The target was a KTSC domain-containing protein from Pedobacter agri, possibly a single domain of the full protein.

Target sequence: MKNYQLTITVGTDNRKFDLAEYMFHDGERCKYHVFENGILLAAFVPDHHNFLQLCKNPGHLDDDLVDLLADSLESHIPPIPKVI

The starting binder was a 120-residue nanobody: QVQLQESGGGLVQAGGSLRLSCAASGSVFRILATDWDRQAPGKQRELVATINRRGHIGYADSVKGRFTISRDNAKNTVYLQMNSLKPEDTAVYYCNARIQDTEDYVDDYWGQGTQVTVSS

Predicted complex (target, then binder):
Amino acid sequence: MKNYQLTITVGTDNRKFDLAEYMFHDGERCKYHVFENGILLAAFVPDHHNFLQLCKNPGHLDDDLVDLLADSLESHIPPIPKVI
Amino acid sequence: QVQLQESGGGLVQAGGSLRLSCAASGSVFRILATDWDRQAPGKQRELVATINRRGHIGYADSVKGRFTISRDNAKNTVYLQMNSLKPEDTAVYYCNARIQDTEDYVDDYWGQGTQVTVSS
């Protein structure tokens, strides 16, 4: 399991998120778990073109924040892109 | 479990149009991404179009401007509108999707295909 920290500007606030990446998928399908201040807010799973998709949303994040987190994760963790 | 079913294929003259549907049924919590592939006899399967839940859309170069992929989340259905059809579009068209069966479980599913035949 790898851990990262991200700082993302949301409106006028700089928010810090902790990311946990699961290297094995045994028993866990949502590869990326996003925490703020120790609270799980959301989890993401790659689609078959390596775009991150919302898997769990315990923090009840709106679509704008979900997209912002997914975009930030995609730029920070370089997936192997599929060629169309 | 989840089943994908393609429909809307058939025989059409060159220049015509068809609309394919890929309907998901069963225990579907959320559809994350759907692809349309096609395979002509004696050829390798190729990606035609893709759409995901976050709004990313992609097309193979050979179909850009003629085909449009769209989704109806209320019906768990993805569509492929095929316009200006050419004989080289003749193939079996398959949908495949990455689907959350439950909030915690994600898997890949494939349909059995629908035949599209474009006569010259």

The site covered the target's strand-rich stretch from V45 to K56, including the loop residues H48 and H49. Nearby lay an acidic helical patch (D67, D71 and E74), R29 and the C-terminal I84. Numbering runs sequentially along each chain, not by an antibody scheme, and target residues are labelled as such below. All structures and binding effects here were inferred by computation, not observed.

Each round introduced substitutions into the parent sequence, the best binder so far, and was judged against it.

Round 1, L32T+R54V, was predicted to bind much worse, and the variant could not be placed reliably on the target. L32 in CDR1 had rested against target Q53. R54 in CDR2 had formed salt bridges with target D67, D71 and E74 and a hydrogen bond to the target's L52 backbone. Valine can do neither with its side chain, a plausible cost, although threonine's share was unknown.

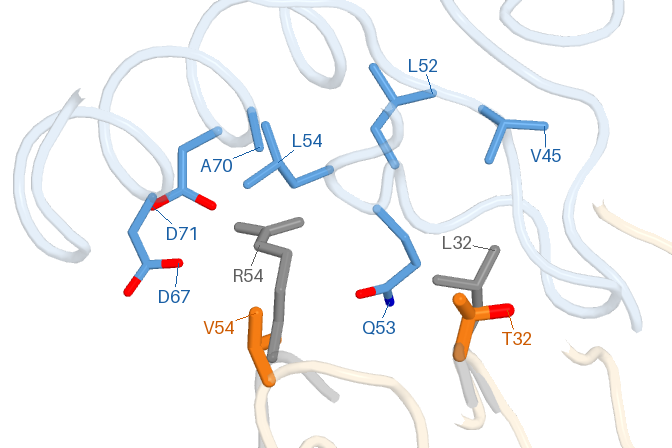
R54V and L32T overlaid on the parent's pose near target Q53, D67 and D71, with old side chains gray, new ones orange and target residues blue. Each close-up shows one of several predicted models, with close polar atoms joined by dashes; the discussion ignores those that don't recur across predictions.

In round 2, L32E+R98T+Y105M underperformed badly in silico and gave no dependable binding geometry. R98 in CDR3 had hydrogen-bonded to the target's P46 backbone and lain against its D47, while Y105 had touched target R29. Shortening residue 98 while putting a charge in place of L32 may have disrupted neighbouring contacts on the strands.

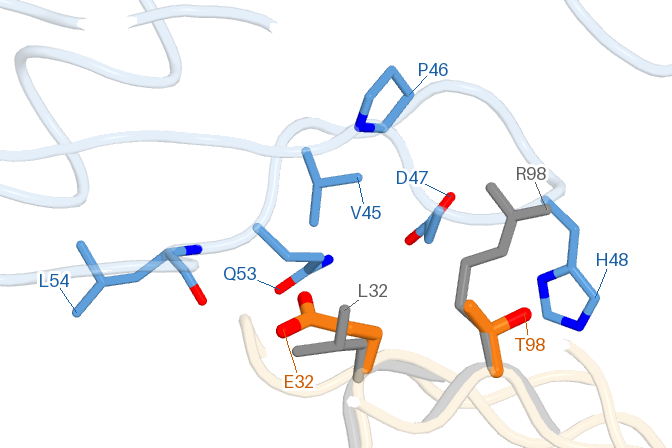
R98T and L32E overlaid on the parent's pose near target P46, D47 and Q53.

D35Y+R54G+Y105Q, in round 3, was predicted to be strongly deleterious, with its placement unresolved. D35 in CDR1 had hydrogen-bonded to target H49, and tyrosine is far bulkier than aspartate. Glycine also removed the salt bridges of R54, and Y105 lost its ring, so no single cause could be assigned.

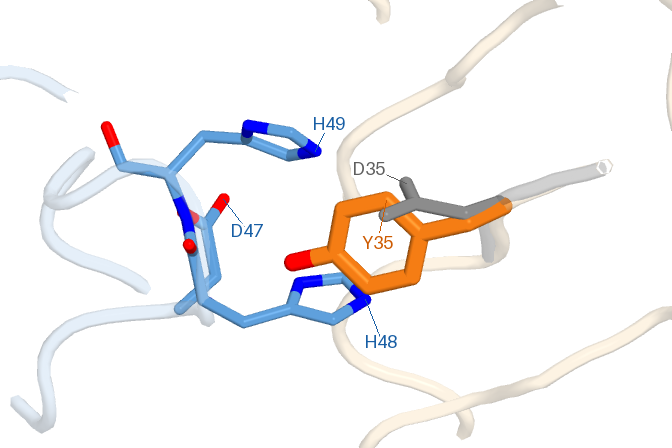
D35Y overlaid on the parent's pose beside target D47, H48 and H49.

Round 4 tested N52G+E103P, which was predicted to bind far worse and yielded no trustworthy complex. N52 in CDR2 had hydrogen-bonded to target D47 and touched target Q53, contacts that need a side chain. E103 had lain against target K56, and proline there both removed a complementary charge and may have constrained CDR3.

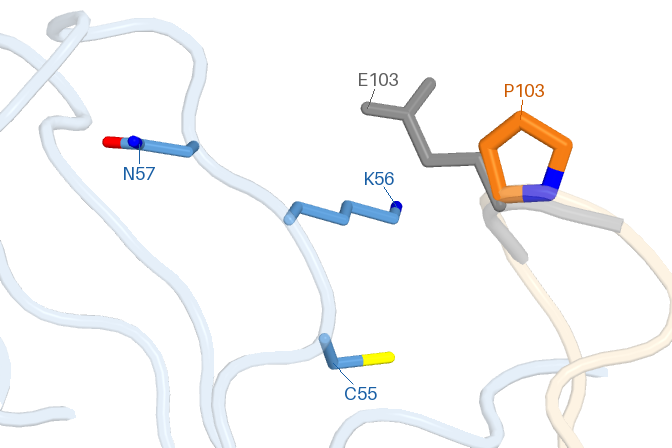
E103P overlaid on the parent's pose near target C55, K56 and N57.

L32F+N52Q, in round 5, also underperformed by a wide margin in silico, leaving the docking uncertain. Both substitutions kept the general chemistry but enlarged residues that met target Q53. Space there may have been limited, or the longer amide may have been poorly placed to bond with target D47.

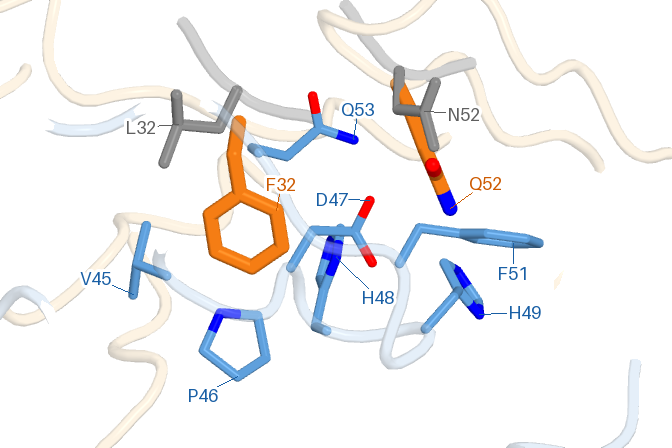
N52Q and L32F overlaid on the parent's pose around target D47 and Q53.

Round 6, L32D+R54V, was predicted to be strongly deleterious, again without a credible binding mode. It repeated round 1 with aspartate instead of threonine next to target Q53. The shared loss of R54's salt bridges was a candidate explanation, but so was the shared replacement of leucine by a small polar residue.

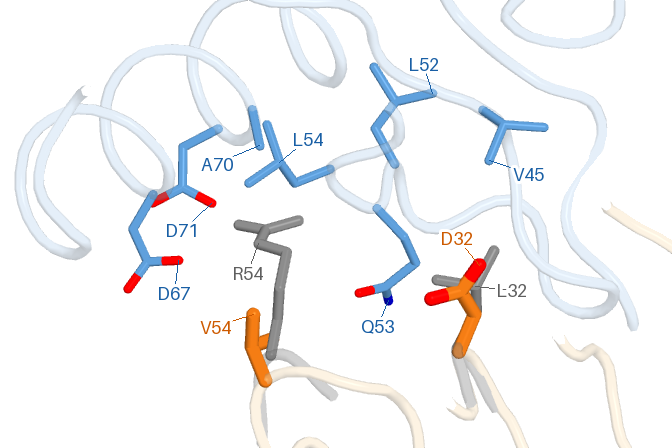
R54V and L32D overlaid on the parent's pose near target Q53, D67 and D71.

In round 7, R30Y+A33D+R54L was predicted to be roughly neutral, and the parent sequence was retained. Y30 gave up R30's hydrogen bonds to the backbone of target L54 and C55, while L54 in the binder kept only a contact with target Q53. D33 gained hydrogen bonds to target H48, despite sitting near the like charge of target D47.

Elsewhere, binder D108 also bonded to target H48 and the L32 backbone bonded to target Q53, although N52 lost its contact there. These gains may have offset the losses. The salt bridges of R54 were therefore dispensable in at least one modelled setting.

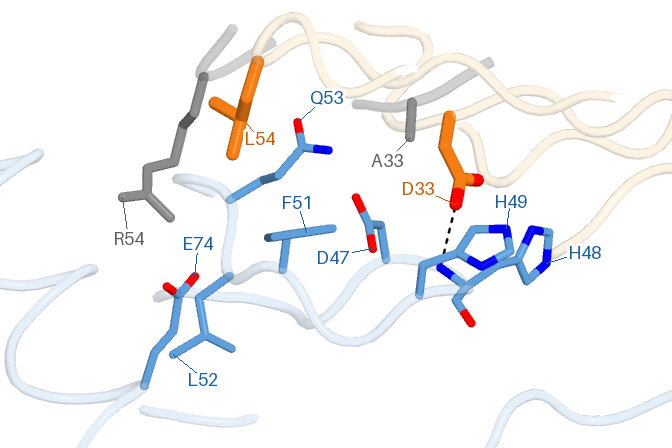
R54L and A33D with target D47, H48, Q53 and E74.

Round 8 introduced N52L+R53Y+R54Y, which was predicted to bind much worse and had no well-defined position on the target. R53 had only grazed target Q53, but its neighbours had supplied the hydrogen bond to target D47 and the charge facing the acidic helix. A bulky, uncharged CDR2 probably suited this polar surface poorly.

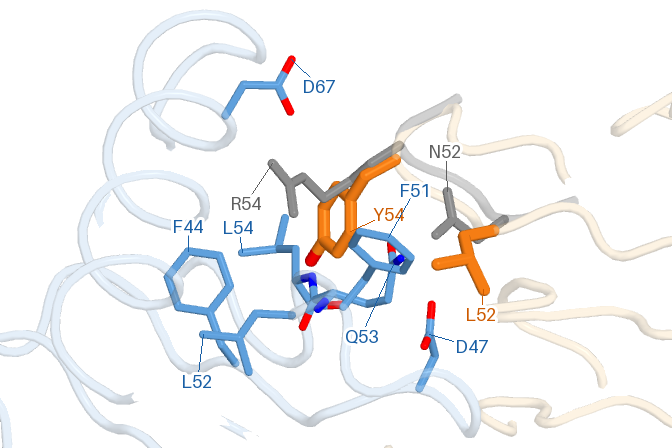
R54Y and N52L overlaid on the parent's pose near target D47, Q53 and D67.

H56G+Q100R, in round 9, underperformed heavily in silico, and its orientation remained unclear. Glycine removed the CDR2 side chain that had lain against target F51. Q100 in CDR3 had hydrogen-bonded to the target's C55 backbone, and arginine would have brought extra length and positive charge near target K56. Either change could have been costly.

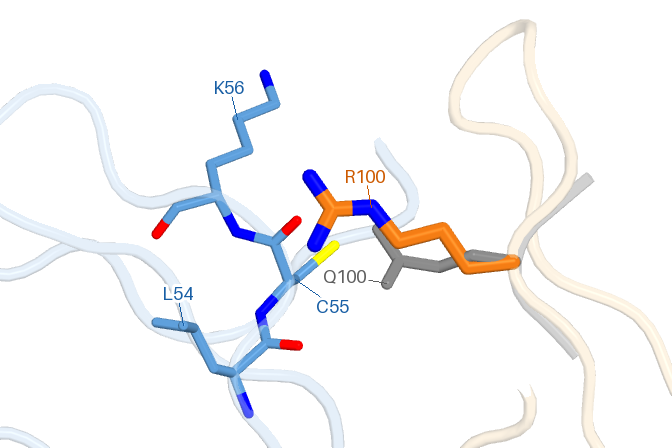
Q100R overlaid on the parent's pose beside target L54, C55 and K56.

For round 10, L32A+D104P was predicted to be highly deleterious, and no reliable complex emerged. Alanine offered less surface to target Q53 than leucine had. Proline removed the salt bridge between D104 and target K56, and might also have reshaped CDR3.

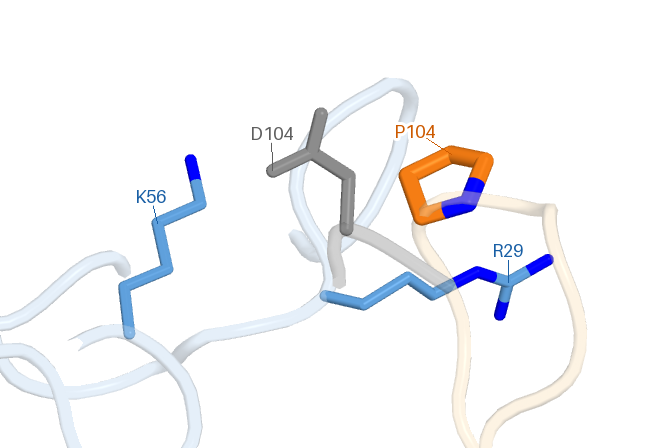
D104P overlaid on the parent's pose with target R29 and K56.

Round 11, D35E+R54I+R98K, was predicted to bind far worse, with an uncertain binding mode. Isoleucine removed the charge facing target D67, D71 and E74, although leucine had been tolerated there in round 7. The other substitutions kept their charges but altered reach and shape, which may have disturbed the hydrogen bonds to target H49 and the target's P46 backbone.

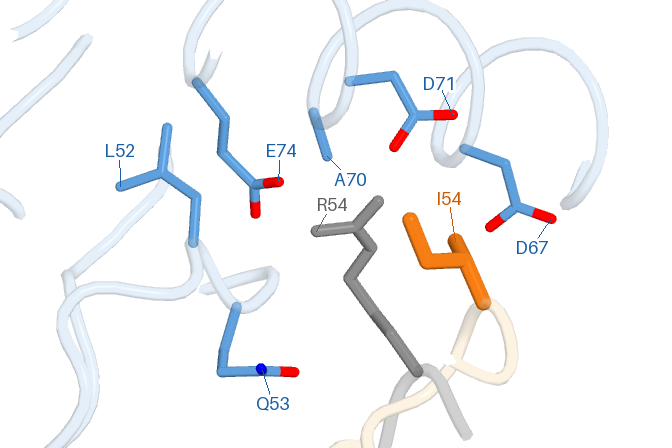
R54I with target Q53, D67, D71 and E74.

In round 12, T34S+E103Y underperformed in silico, though less severely, and could not be positioned with confidence. T34 had made only marginal contact with target H48, so any effect of serine may have come through the shape of CDR1. Tyrosine removed the negative charge that E103 had held beside target K56.

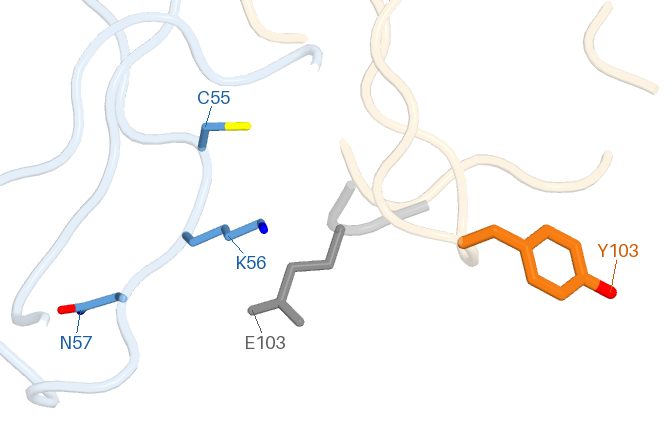
E103Y overlaid on the parent's pose near target C55, K56 and N57.

T34D+N96L, in round 13, was predicted to be strongly deleterious and produced no convincing arrangement. Both positions lay near target H48, to which N96 in CDR3 had hydrogen-bonded. Leucine is similar in size but cannot make that bond, and aspartate at 34 may have introduced a charge with little access to water.

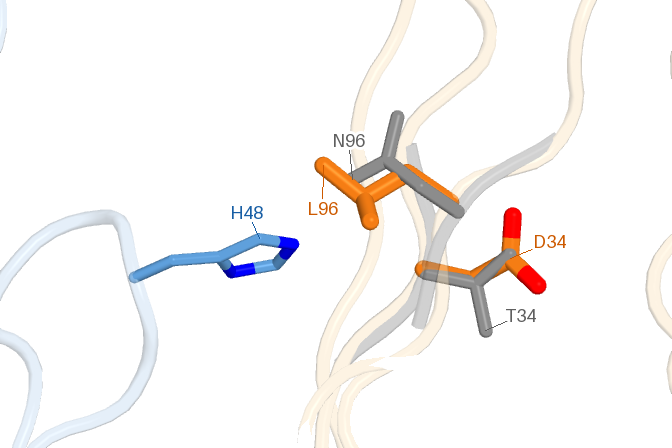
N96L and T34D overlaid on the parent's pose around target H48.

Round 14 combined R30Y+G58L+Y105P and was predicted to bind worse, with its docking left in doubt. G58 had lain just within reach of target I84, and Y105 had touched target R29. Since R30Y had been tolerated in round 7, the added bulk at 58 or the proline in CDR3 were reasonable suspects, although R30Y may have needed its earlier partners.

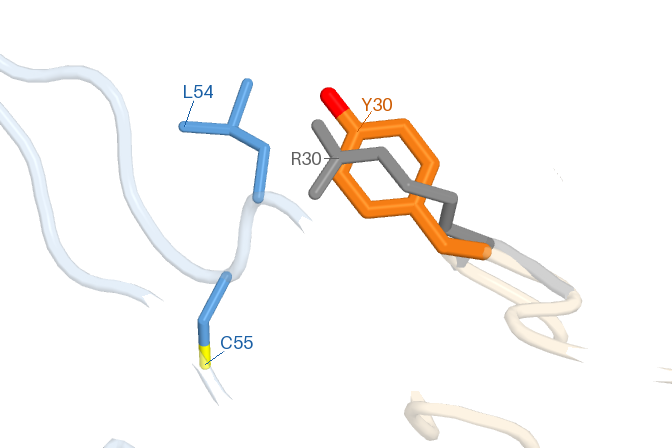
R30Y overlaid on the parent's pose beside target L54 and C55.

In round 15, H56R+R98L was predicted to bind much better and became the parent sequence. R56 preserved the contact with target F51. L98 gave up arginine's hydrogen bond to the target's P46 backbone, but stayed against target D47 and gained contact with target V45, a natural hydrophobic partner for leucine.

Contacts also shifted elsewhere. Target R29 exchanged binder Y105 for V106 and a salt bridge with D107, and framework L47 reached target H49. Better nonpolar packing and a resettled CDR3 may have contributed, but neither substitution was tested alone.

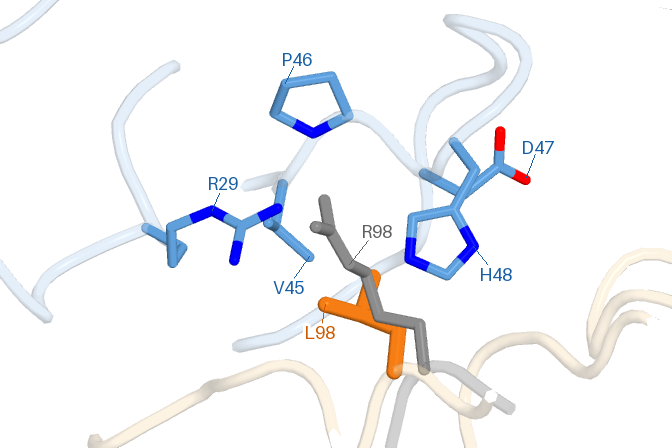
R98L with target R29, V45, P46 and D47.

Round 16, F29I+D101I+Y105S, outperformed the new parent sequence in silico and was carried forward in turn. Positions 29 and 101 made no persistent target contact before or after, and S105 lost the contact that tyrosine had by then made with target G27. Packing of D104 against target K56 and of V106 against target R29 was also lost. The contacts did not explain the gain, which might have come from loop conformation.

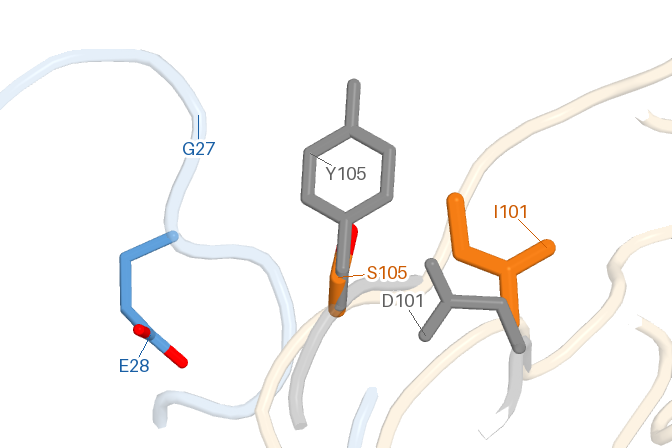
Y105S and D101I near target G27 and E28.

R53K+R56E, in round 17, was predicted to be strongly deleterious and was not kept. K53 brushed target Q53 as lightly as arginine had. E56 still lay against target F51, but lost the hydrogen bond that R56 made in this parent to the target's I84 backbone, and placed a negative charge near target E74. That charge reversal was the likelier cause.

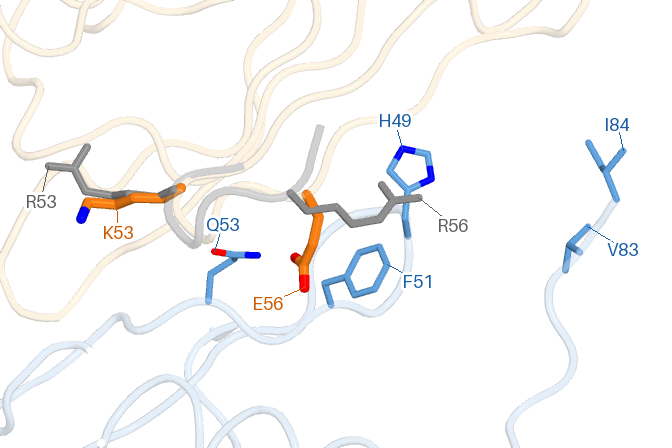
R56E and R53K with target F51, Q53 and I84.

The best design overall came from round 16 and carried F29I+H56R+R98L+D101I+Y105S. It was predicted to bind much better than the starting nanobody, with a confidently modelled interface.

Final sequence: QVQLQESGGGLVQAGGSLRLSCAASGSVIRILATDWDRQAPGKQRELVATINRRGRIGYADSVKGRFTISRDNAKNTVYLQMNSLKPEDTAVYYCNALIQITEDSVDDYWGQGTQVTVSS

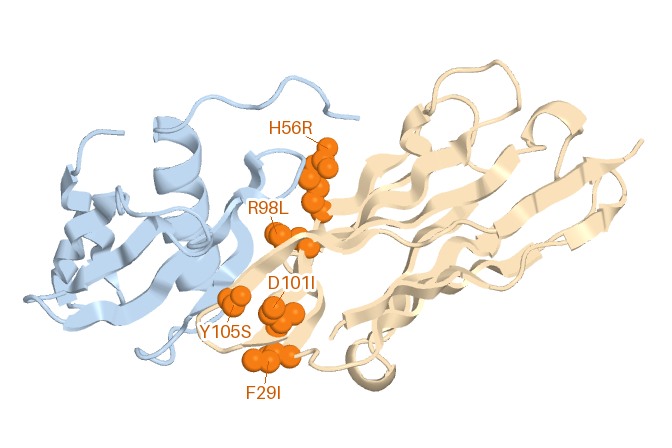
The final complex, with the target pale blue, the binder pale orange and the side chains that differ from the start as orange spheres.

The predictions favored positive charge in CDR2, with R54 facing the target's acidic helix and R56 lying against target F51 while bonding to the target's I84 backbone. On the strands, they favored leucine at 98 against target V45 and D47, and leucine at 32 against target Q53. Compact polar side chains supplied hydrogen bonds: D35 to target H49, N52 to target D47, N96 to target H48 and Q100 to the target's C55 backbone. Acidic CDR3 residues matched the target's basic ones, with D104 pairing with target K56, and D107 and D108 with target R29.

The predictions disfavored variants with negative charge at 56, altered size or polarity at 32 and 52, or proline at 103 to 105. Variants lacking R54 were also disfavored, except for one that gained contacts elsewhere. Because every round combined substitutions, these preferences remain inferences about individual positions.